# Interface substitutions in a minibinder against a Pseudonocardia ATPase domain protein

Target sequence: MAGAGAVSWPIPCEPAALEPVRRRLGRWLAAAGWPDEAVADVVLAVNEAVSNAVEHGCAQRCDGVRLDARVSTVAGRRRVDCTVHDCGDWDGVARRCATRGFGLPMIRELSDEVRIEHGGAGTTIHLTSLDPPG

Starting minibinder sequence: SNEEQDIKLLANLHEVLEKIAAEFPDVRAFAEKVLAEVKELQNLLAKNETFGINKKISEALEMFAELLKAMQ

Here is the predicted structure of the unmutated complex.
Amino acid sequence: MAGAGAVSWPIPCEPAALEPVRRRLGRWLAAAGWPDEAVADVVLAVNEAVSNAVEHGCAQRCDGVRLDARVSTVAGRRRVDCTVHDCGDWDGVARRCATRGFGLPMIRELSDEVRIEHGGAGTTIHLTSLDPPG
Amino acid sequence: SNEEQDIKLLANLHEVLEKIAAEFPDVRAFAEKVLAEVKELQNLLAKNETFGINKKISEALEMFAELLKAMQ
């Protein structure tokens, strides 16, 4: 069933929200036919990005974190792009925690590409993982 | 099932922690501490001893987040 190529989920700004995010994302990727090992990689990477956003992006002015995820096909391979967006006003701290708090080699092990965007309203973390060749 | 997801998540985290311990001497002791916790959780799941397992998994992931911060 290829009908749900994208999802967008609001995530409450609290540590208790992390387990439900893992469950929903894992089920969504599995239903899309991703191999179990790739699902586990993406779930772990997203969990760390959301954990960072909850810890640092949840200012009193922030309604929460948002996870956007999209599966697409590039050059015959499927890819999933996960975007973790927060609206916290923690720009300098967020940059340090999102980039340096994850340990860059570990993020690359879990994702093929990690990008961080800082805007006037918050920070967006992009994680890209390619379907393993099979 | 949630248990199947947890088994796969812990297996992935196990492999990742082994790589961190091998490649980053400065945090090896910390990585091995987290790995020991992950191995205990894997044992509990294998024995179907799942009382309080969700809290313990969350705690292991918090330790992993602290390890990643220490790798700066």
């Amino acid at each position: 069933m290829a009908g749900a190529g994208a999802v967008s989920w609001p995530i409450p700004c609290e540590p208790a929200a992390l387990e439900p995010v893992r469950r929903r994302l894992g089920r969504w990727l599995a239903a899309a036919g991703w191999p179990d090992e790739a699902v586990a990689d993406v779930v772990l990477a997203v969990n760390e990005a959301v954990s960072n956003a909850v810890e640092h992006g949840c200012a009193q002015r922030c309604d929460g974190v948002r996870l956007d995820a999209r599966v697409s096909t590039v050059a015959g391979r499927r890819r999933v792009d996960c975007t973790v967006h927060d609206c916290g006003d923690w720009d300098g701290v967020a940059r340090r925690c999102a980039t340096r708090g994850f340990g860059l080699p570990m993020i690359r092990e879990l994702s093929d590409e990690v990008r961080i965007e800082h805007g006037g309203a918050g920070t967006t973390i992009h994680l890209t993982s390619l379907d393993p060749p099979g | 099932s949630n248990e199947e997801q947890d088994i796969k998540l812990l297996a992935n985290l196990h492999e990742v922690l082994e790589k961190i311990a091998a490649e980053f001497p400065d945090v090896r002791a910390f990585a091995e501490k987290v790995l020991a916790e992950v191995k205990e959780l894997q044992n509990l799941l294998a024995k179907n001893e799942t009382f309080g397992i969700n809290k313990k998994i969350s705690e292991a992931l918090e330790m992993f987040a602290e390890l990643l911060k220490a790798m700066q």

The target is a histidine kinase/HSP90-like ATPase domain-containing protein from Pseudonocardia, possibly represented here by a single domain. Its mostly helical binding site includes basic residues (R22, R23, R27), acidic residues (E19, D36, E37, D41, E48, E55, E109) and nonpolar residues (A40, L44, M106, L110). The 72-residue binder approaches it mainly through helices 1 and 3.

All structures and binding outcomes here are computed, and none has been checked by experiment. Each design is made from, and compared with, the best one so far, called the baseline.

## Design 1: N54Y and K69L

Against the baseline, the N54Y and K69L pair likely loses heavily on binding. In the starting binder's helix 3, N54 hydrogen-bonds to target E19 and K69 forms a salt bridge with target E55. The variant cannot be placed reliably on the target. Disrupting these polar contacts is a plausible cause, although the two effects cannot be separated.

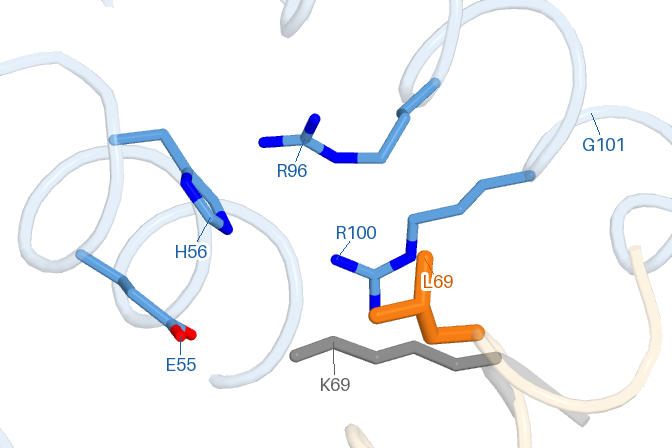
K69L is shown with the old side chain in gray, the new one in orange, and target E55, H56, R96, R100 and G101 in blue. The close-ups each come from a single predicted structure, whose polar contacts are dashed; some don't hold up in repeat predictions, and the text doesn't count them.

## Design 2: K8R and A65S

K8R with A65S gives a far better predicted binder. On helix 1, K8 pairs with target D36, whereas R8 rests against D36 and pairs with target E37. On helix 3, A65 only grazes target E48, but the serine hydroxyl hydrogen-bonds to it. Both new side chains suit carboxylate partners, and together they apparently outweigh a lost hydrogen bond between binder N2 and target R23. Both are carried forward.

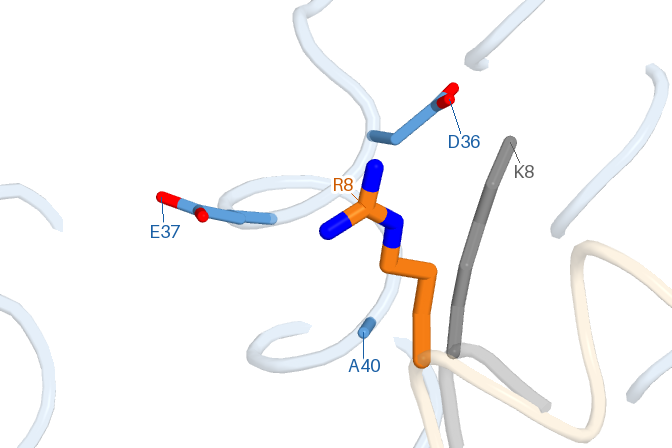
K8R is shown with target D36, E37 and A40.

## Design 3: K69W and M71I

The interaction made by the K69W and M71I variant is predicted to lose strength against the baseline. W69 trades the salt bridge to target E55 for contact with target H56, C97 and F102. In the binder's terminal loop, M71 lies against F102, which I71 scarcely reaches. The new packing, including binder L68 against target M106, seems not to repay these losses.

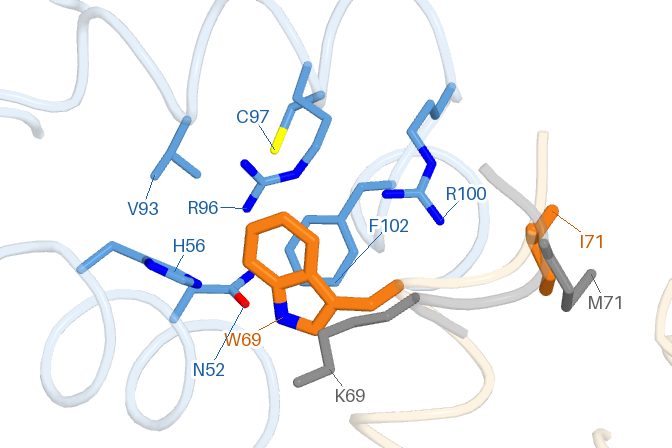
K69W and M71I are shown with target residues including H56, C97, R100 and F102.

## Design 4: N2Y

Compared with the baseline, N2Y likely loses on binding. At the start of helix 1, N2 touches target R23 and hydrogen-bonds to it through the binder backbone. Tyrosine lies against target R27 instead. Binder E4 and Q5 gain contacts with target D36 and G26, while binder L9 and N12 lose their packing against target L44 and D41. The bulky ring may therefore shift the helix.

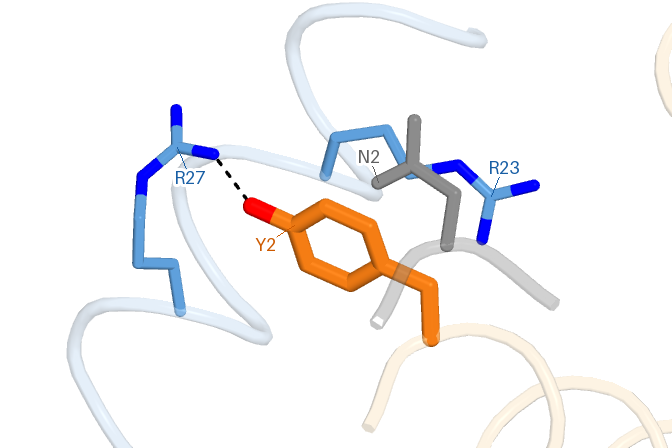
N2Y is shown with target R23 and R27.

## Design 5: F24N

F24N yields a worse predicted binder. Neither side chain at this binder loop position makes a consistent target contact in this comparison, so the contacts do not explain the result. Phenylalanine may help support the binder's own fold.

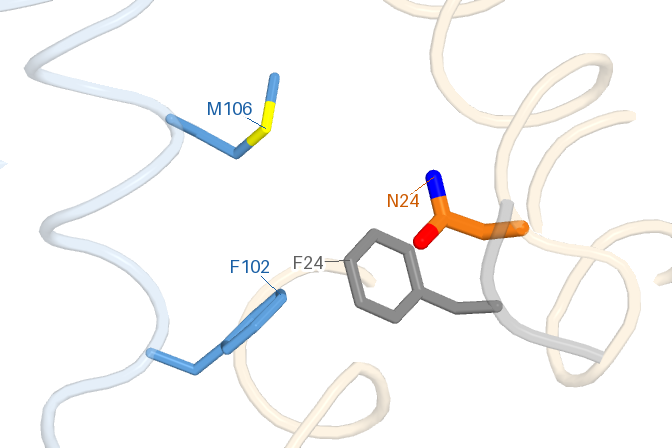
F24N is shown with target F102 and M106.

## Design 6: S58K and K69Q

The modelled interaction of the S58K and K69Q variant is much weaker than the baseline's, and no dependable binding orientation emerges. On helix 3, S58 lightly touches target E19 and R22, so lysine may bring bulk and like charge close to R22. Q69 lacks the charge for the salt bridge to target E55. Either substitution could be responsible.

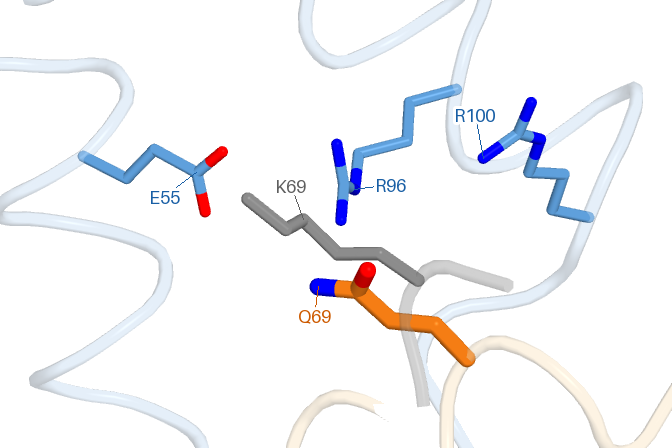
K69Q is shown with target E55, R96 and R100.

## Design 7: N12S

Against the baseline, N12S likely wins on binding. Serine preserves this helix 1 position's hydrogen bond to target D41, while its packing moves from D41 to target A40. Binder I20 also gains contact with target M106, suggesting that the shorter side chain lets the helix seat better. The gain comes despite binder E66 approaching the like-charged target E55. N12S joins the baseline.

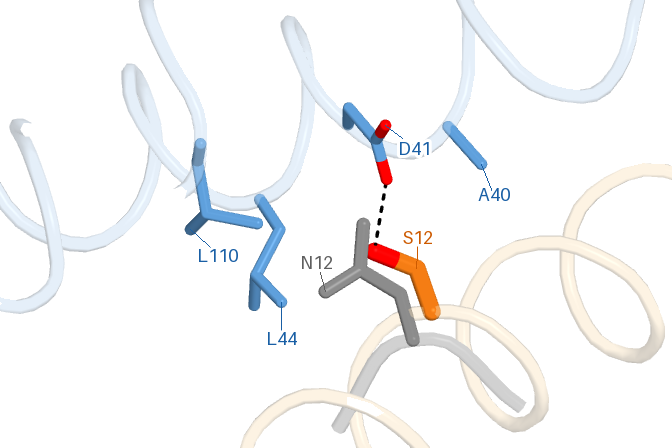
N12S is shown with target A40, D41, L44 and L110.

## Design 8: I57V

I57V brings essentially no change in predicted binding. Both side chains on helix 3 merely brush target R22, so the missing methyl group probably matters little. Binder S58 gains a hydrogen bond to R22 and binder E66 moves away from target E55, without evident benefit. The baseline retains I57.

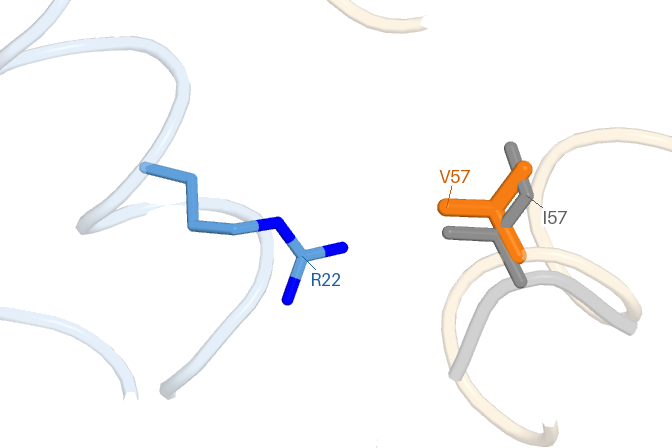
I57V is shown with target R22.

## Design 9: E4K and E15R

The interaction made by the E4K and E15R variant is predicted to gain strength over the baseline. Neither helix 1 glutamate has a lasting target partner. After the charge reversals, K4 forms a salt bridge with target D36, and R15 bridges to target D41 and E109. Better charge complementarity is the likely reason, though each substitution's share is unknown. Both are carried forward.

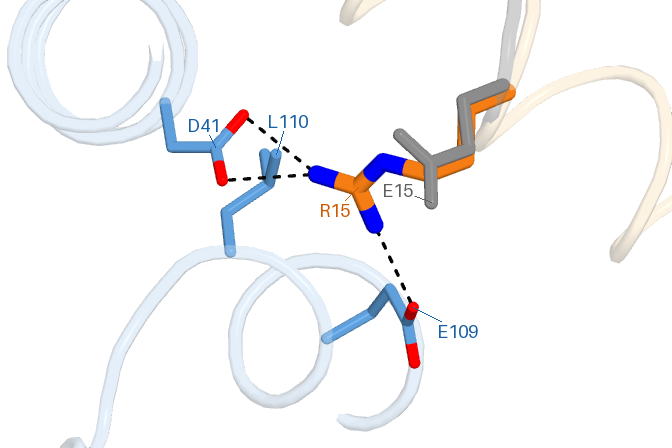
E15R is shown with target D41, E109 and L110.

## Design 10: L13Y and Q72L

Relative to the baseline, L13Y with Q72L likely loses on binding by a wide margin. Y13 keeps leucine's contact with target L44 and adds target M106. At the binder's C terminus, L72 meets target P105, whereas Q72 skims target R100. Other packing appears, but the start of helix 1 loses the K4 salt bridge to target D36 and contacts from N2 and Q5 to target R23. The added packing may come at the cost of displacing these anchors.

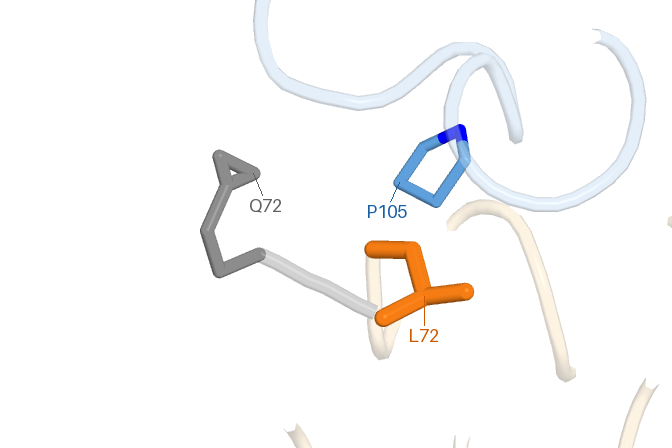
Q72L is shown with target P105, with the old binder laid onto the new pose.

## Design 11: S65V

S65V makes a worse binder in the prediction. Valine cannot reproduce the hydrogen bond from this helix 3 serine to target E48, and it makes only marginal contact with target E48 and S51. Binder L68 also loses contact with target G103. This single substitution suggests that a small hydroxyl-bearing side chain suits the position.

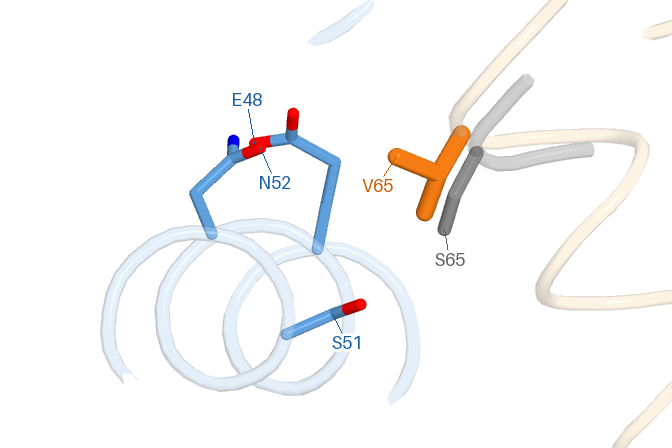
S65V is shown with target E48, S51 and N52.

## Design 12: D6K and S12V

The computed interaction of the D6K and S12V variant loses much strength against the baseline, and its placement is uncertain. On helix 1, D6 forms a salt bridge with target R23, which lysine would be expected to repel. Valine removes the hydroxyl through which S12 binds target D41. Both changes may contribute.

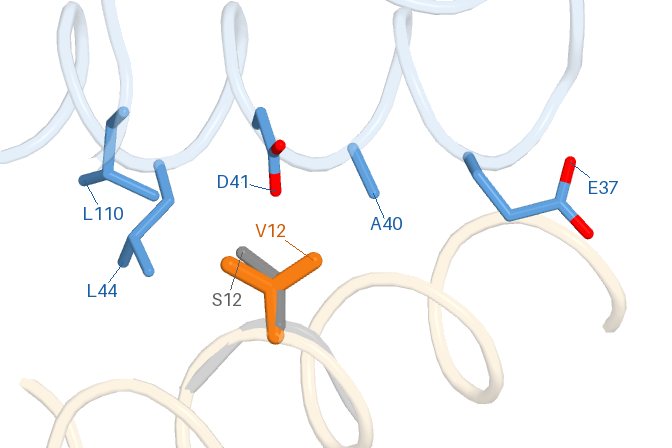
S12V is shown with target E37, A40, D41, L44 and L110, with the variant laid onto the baseline pose.

## Design 13: L9P and N54S

Against the baseline, L9P with N54S likely loses substantially on binding. L9 rests on target L44 and N54 hydrogen-bonds to target E19 and R23, whereas their replacements make only glancing contacts. Binder D6 loses its salt bridge to R23 and sits near the like-charged E19, and binder N2 and Q5 lose hydrogen bonds to R23. This fits a proline distorting helix 1, although N54S may also matter.

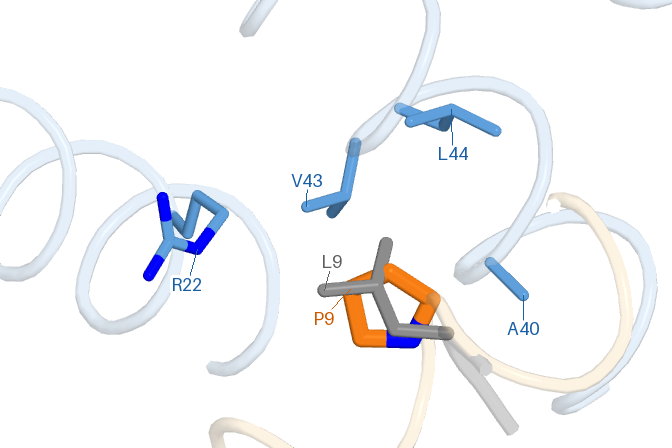
L9P is shown with target R22, A40, V43 and L44.

## Design 14: L13M and I20V

L13M with I20V leaves predicted binding about the same. These helix 1 positions keep their respective contacts with target L44 and M106, suggesting tolerance for conservative nonpolar exchanges. Binder R15 gains a hydrogen bond to the backbone of target E109, while the bond from binder N54 to target E19 and some packing disappear. Neither substitution is kept.

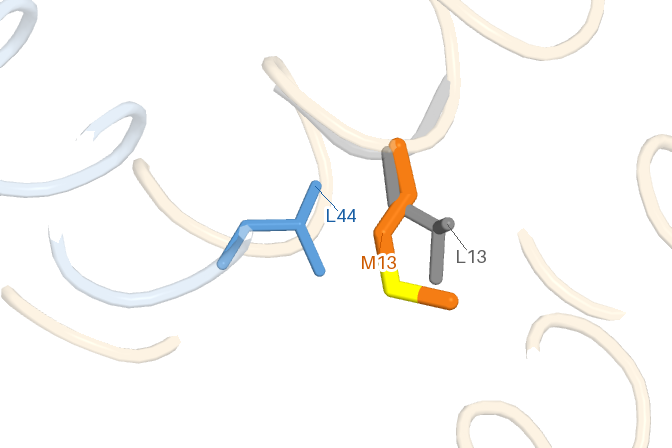
L13M is shown with target L44.

## Design 15: S12N and M71E

The interaction made by the S12N and M71E variant is expected to be far weaker than the baseline's. N12 hydrogen-bonds to target D41 and the backbone of target E37, but lacks serine's fit against target A40. E71 gives up methionine's faint contact with target M106. Binder Q5 loses its hydrogen bond to target R23, and binder V16 leaves M106. Design 7 suggests that asparagine accounts for some of the loss, while the effect of M71E is not isolated.

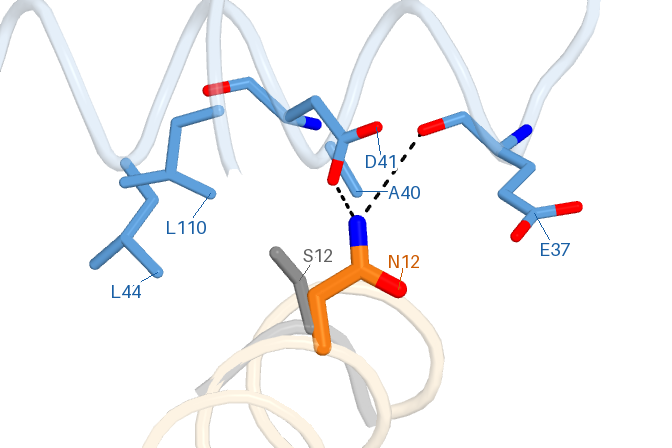
S12N is shown with target E37, A40, D41, L44 and L110.

## Design 16: D6K and R15Q

Compared with the baseline, D6K with R15Q likely loses heavily on binding, and no reliable complex is obtained. The substitutions remove the charges that pair binder D6 with target R23 and binder R15 with target D41 and E109. Both designs containing D6K fare similarly, which casts suspicion on it, although it is never tested alone.

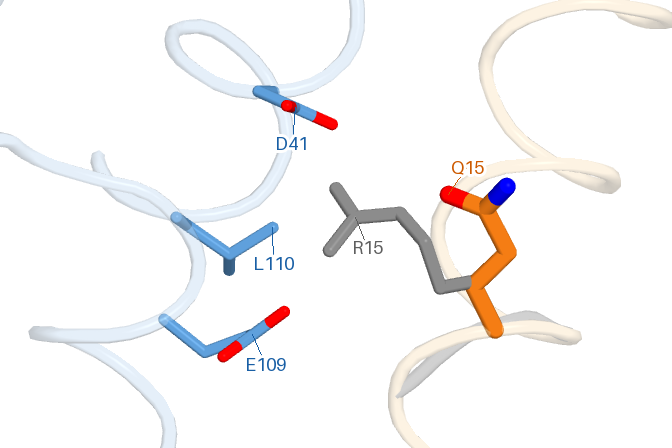
R15Q is shown with target D41, E109 and L110, with the variant laid onto the baseline pose.

## The highest-ranked design and what the target favors

Design 9 ranks highest, with far better predicted binding than the start and a confidently modelled interface. It carries E4K, K8R, N12S, E15R and A65S.

Final sequence: SNEKQDIRLLASLHRVLEKIAAEFPDVRAFAEKVLAEVKELQNLLAKNETFGINKKISEALEMFSELLKAMQ

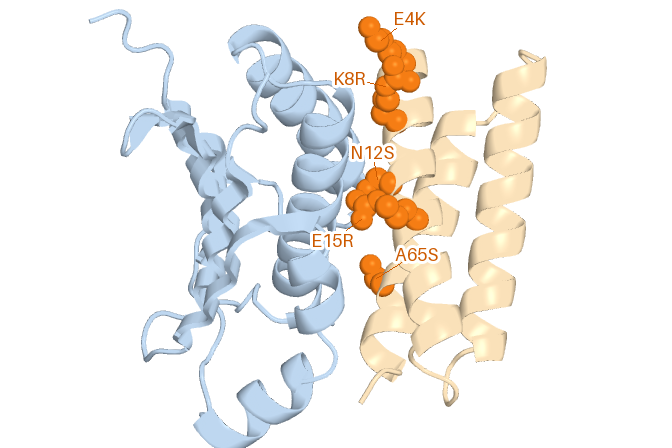
The final complex is shown with the target in pale blue, the binder in pale orange, and side chains that differ from the start as orange spheres.

The predictions favor charges matched to each part of the site. Binder K4 and R8 pair with target D36, R15 with target D41 and E109, K19 with target E109, and K69 with target E55. Target R23 calls instead for acidic or neutral polar partners, supplied by binder D6, N2, Q5 and N54. Serine is favored at binder positions 12 and 65, where a small side chain can hydrogen-bond to target D41 and E48.

The favored nonpolar contacts place binder L9, L13 and F64 against target L44, and binder V16, I20, F24 and L68 against target M106. Conservative exchanges at binder positions 13, 20 and 57 appear tolerated.

The predictions disfavor N2Y, F24N and S65V individually. With less certainty, because the evidence comes from paired substitutions, they also argue against removing the binder's K69 charge, reversing its D6 charge, placing proline in helix 1, or enlarging position 13 to tyrosine.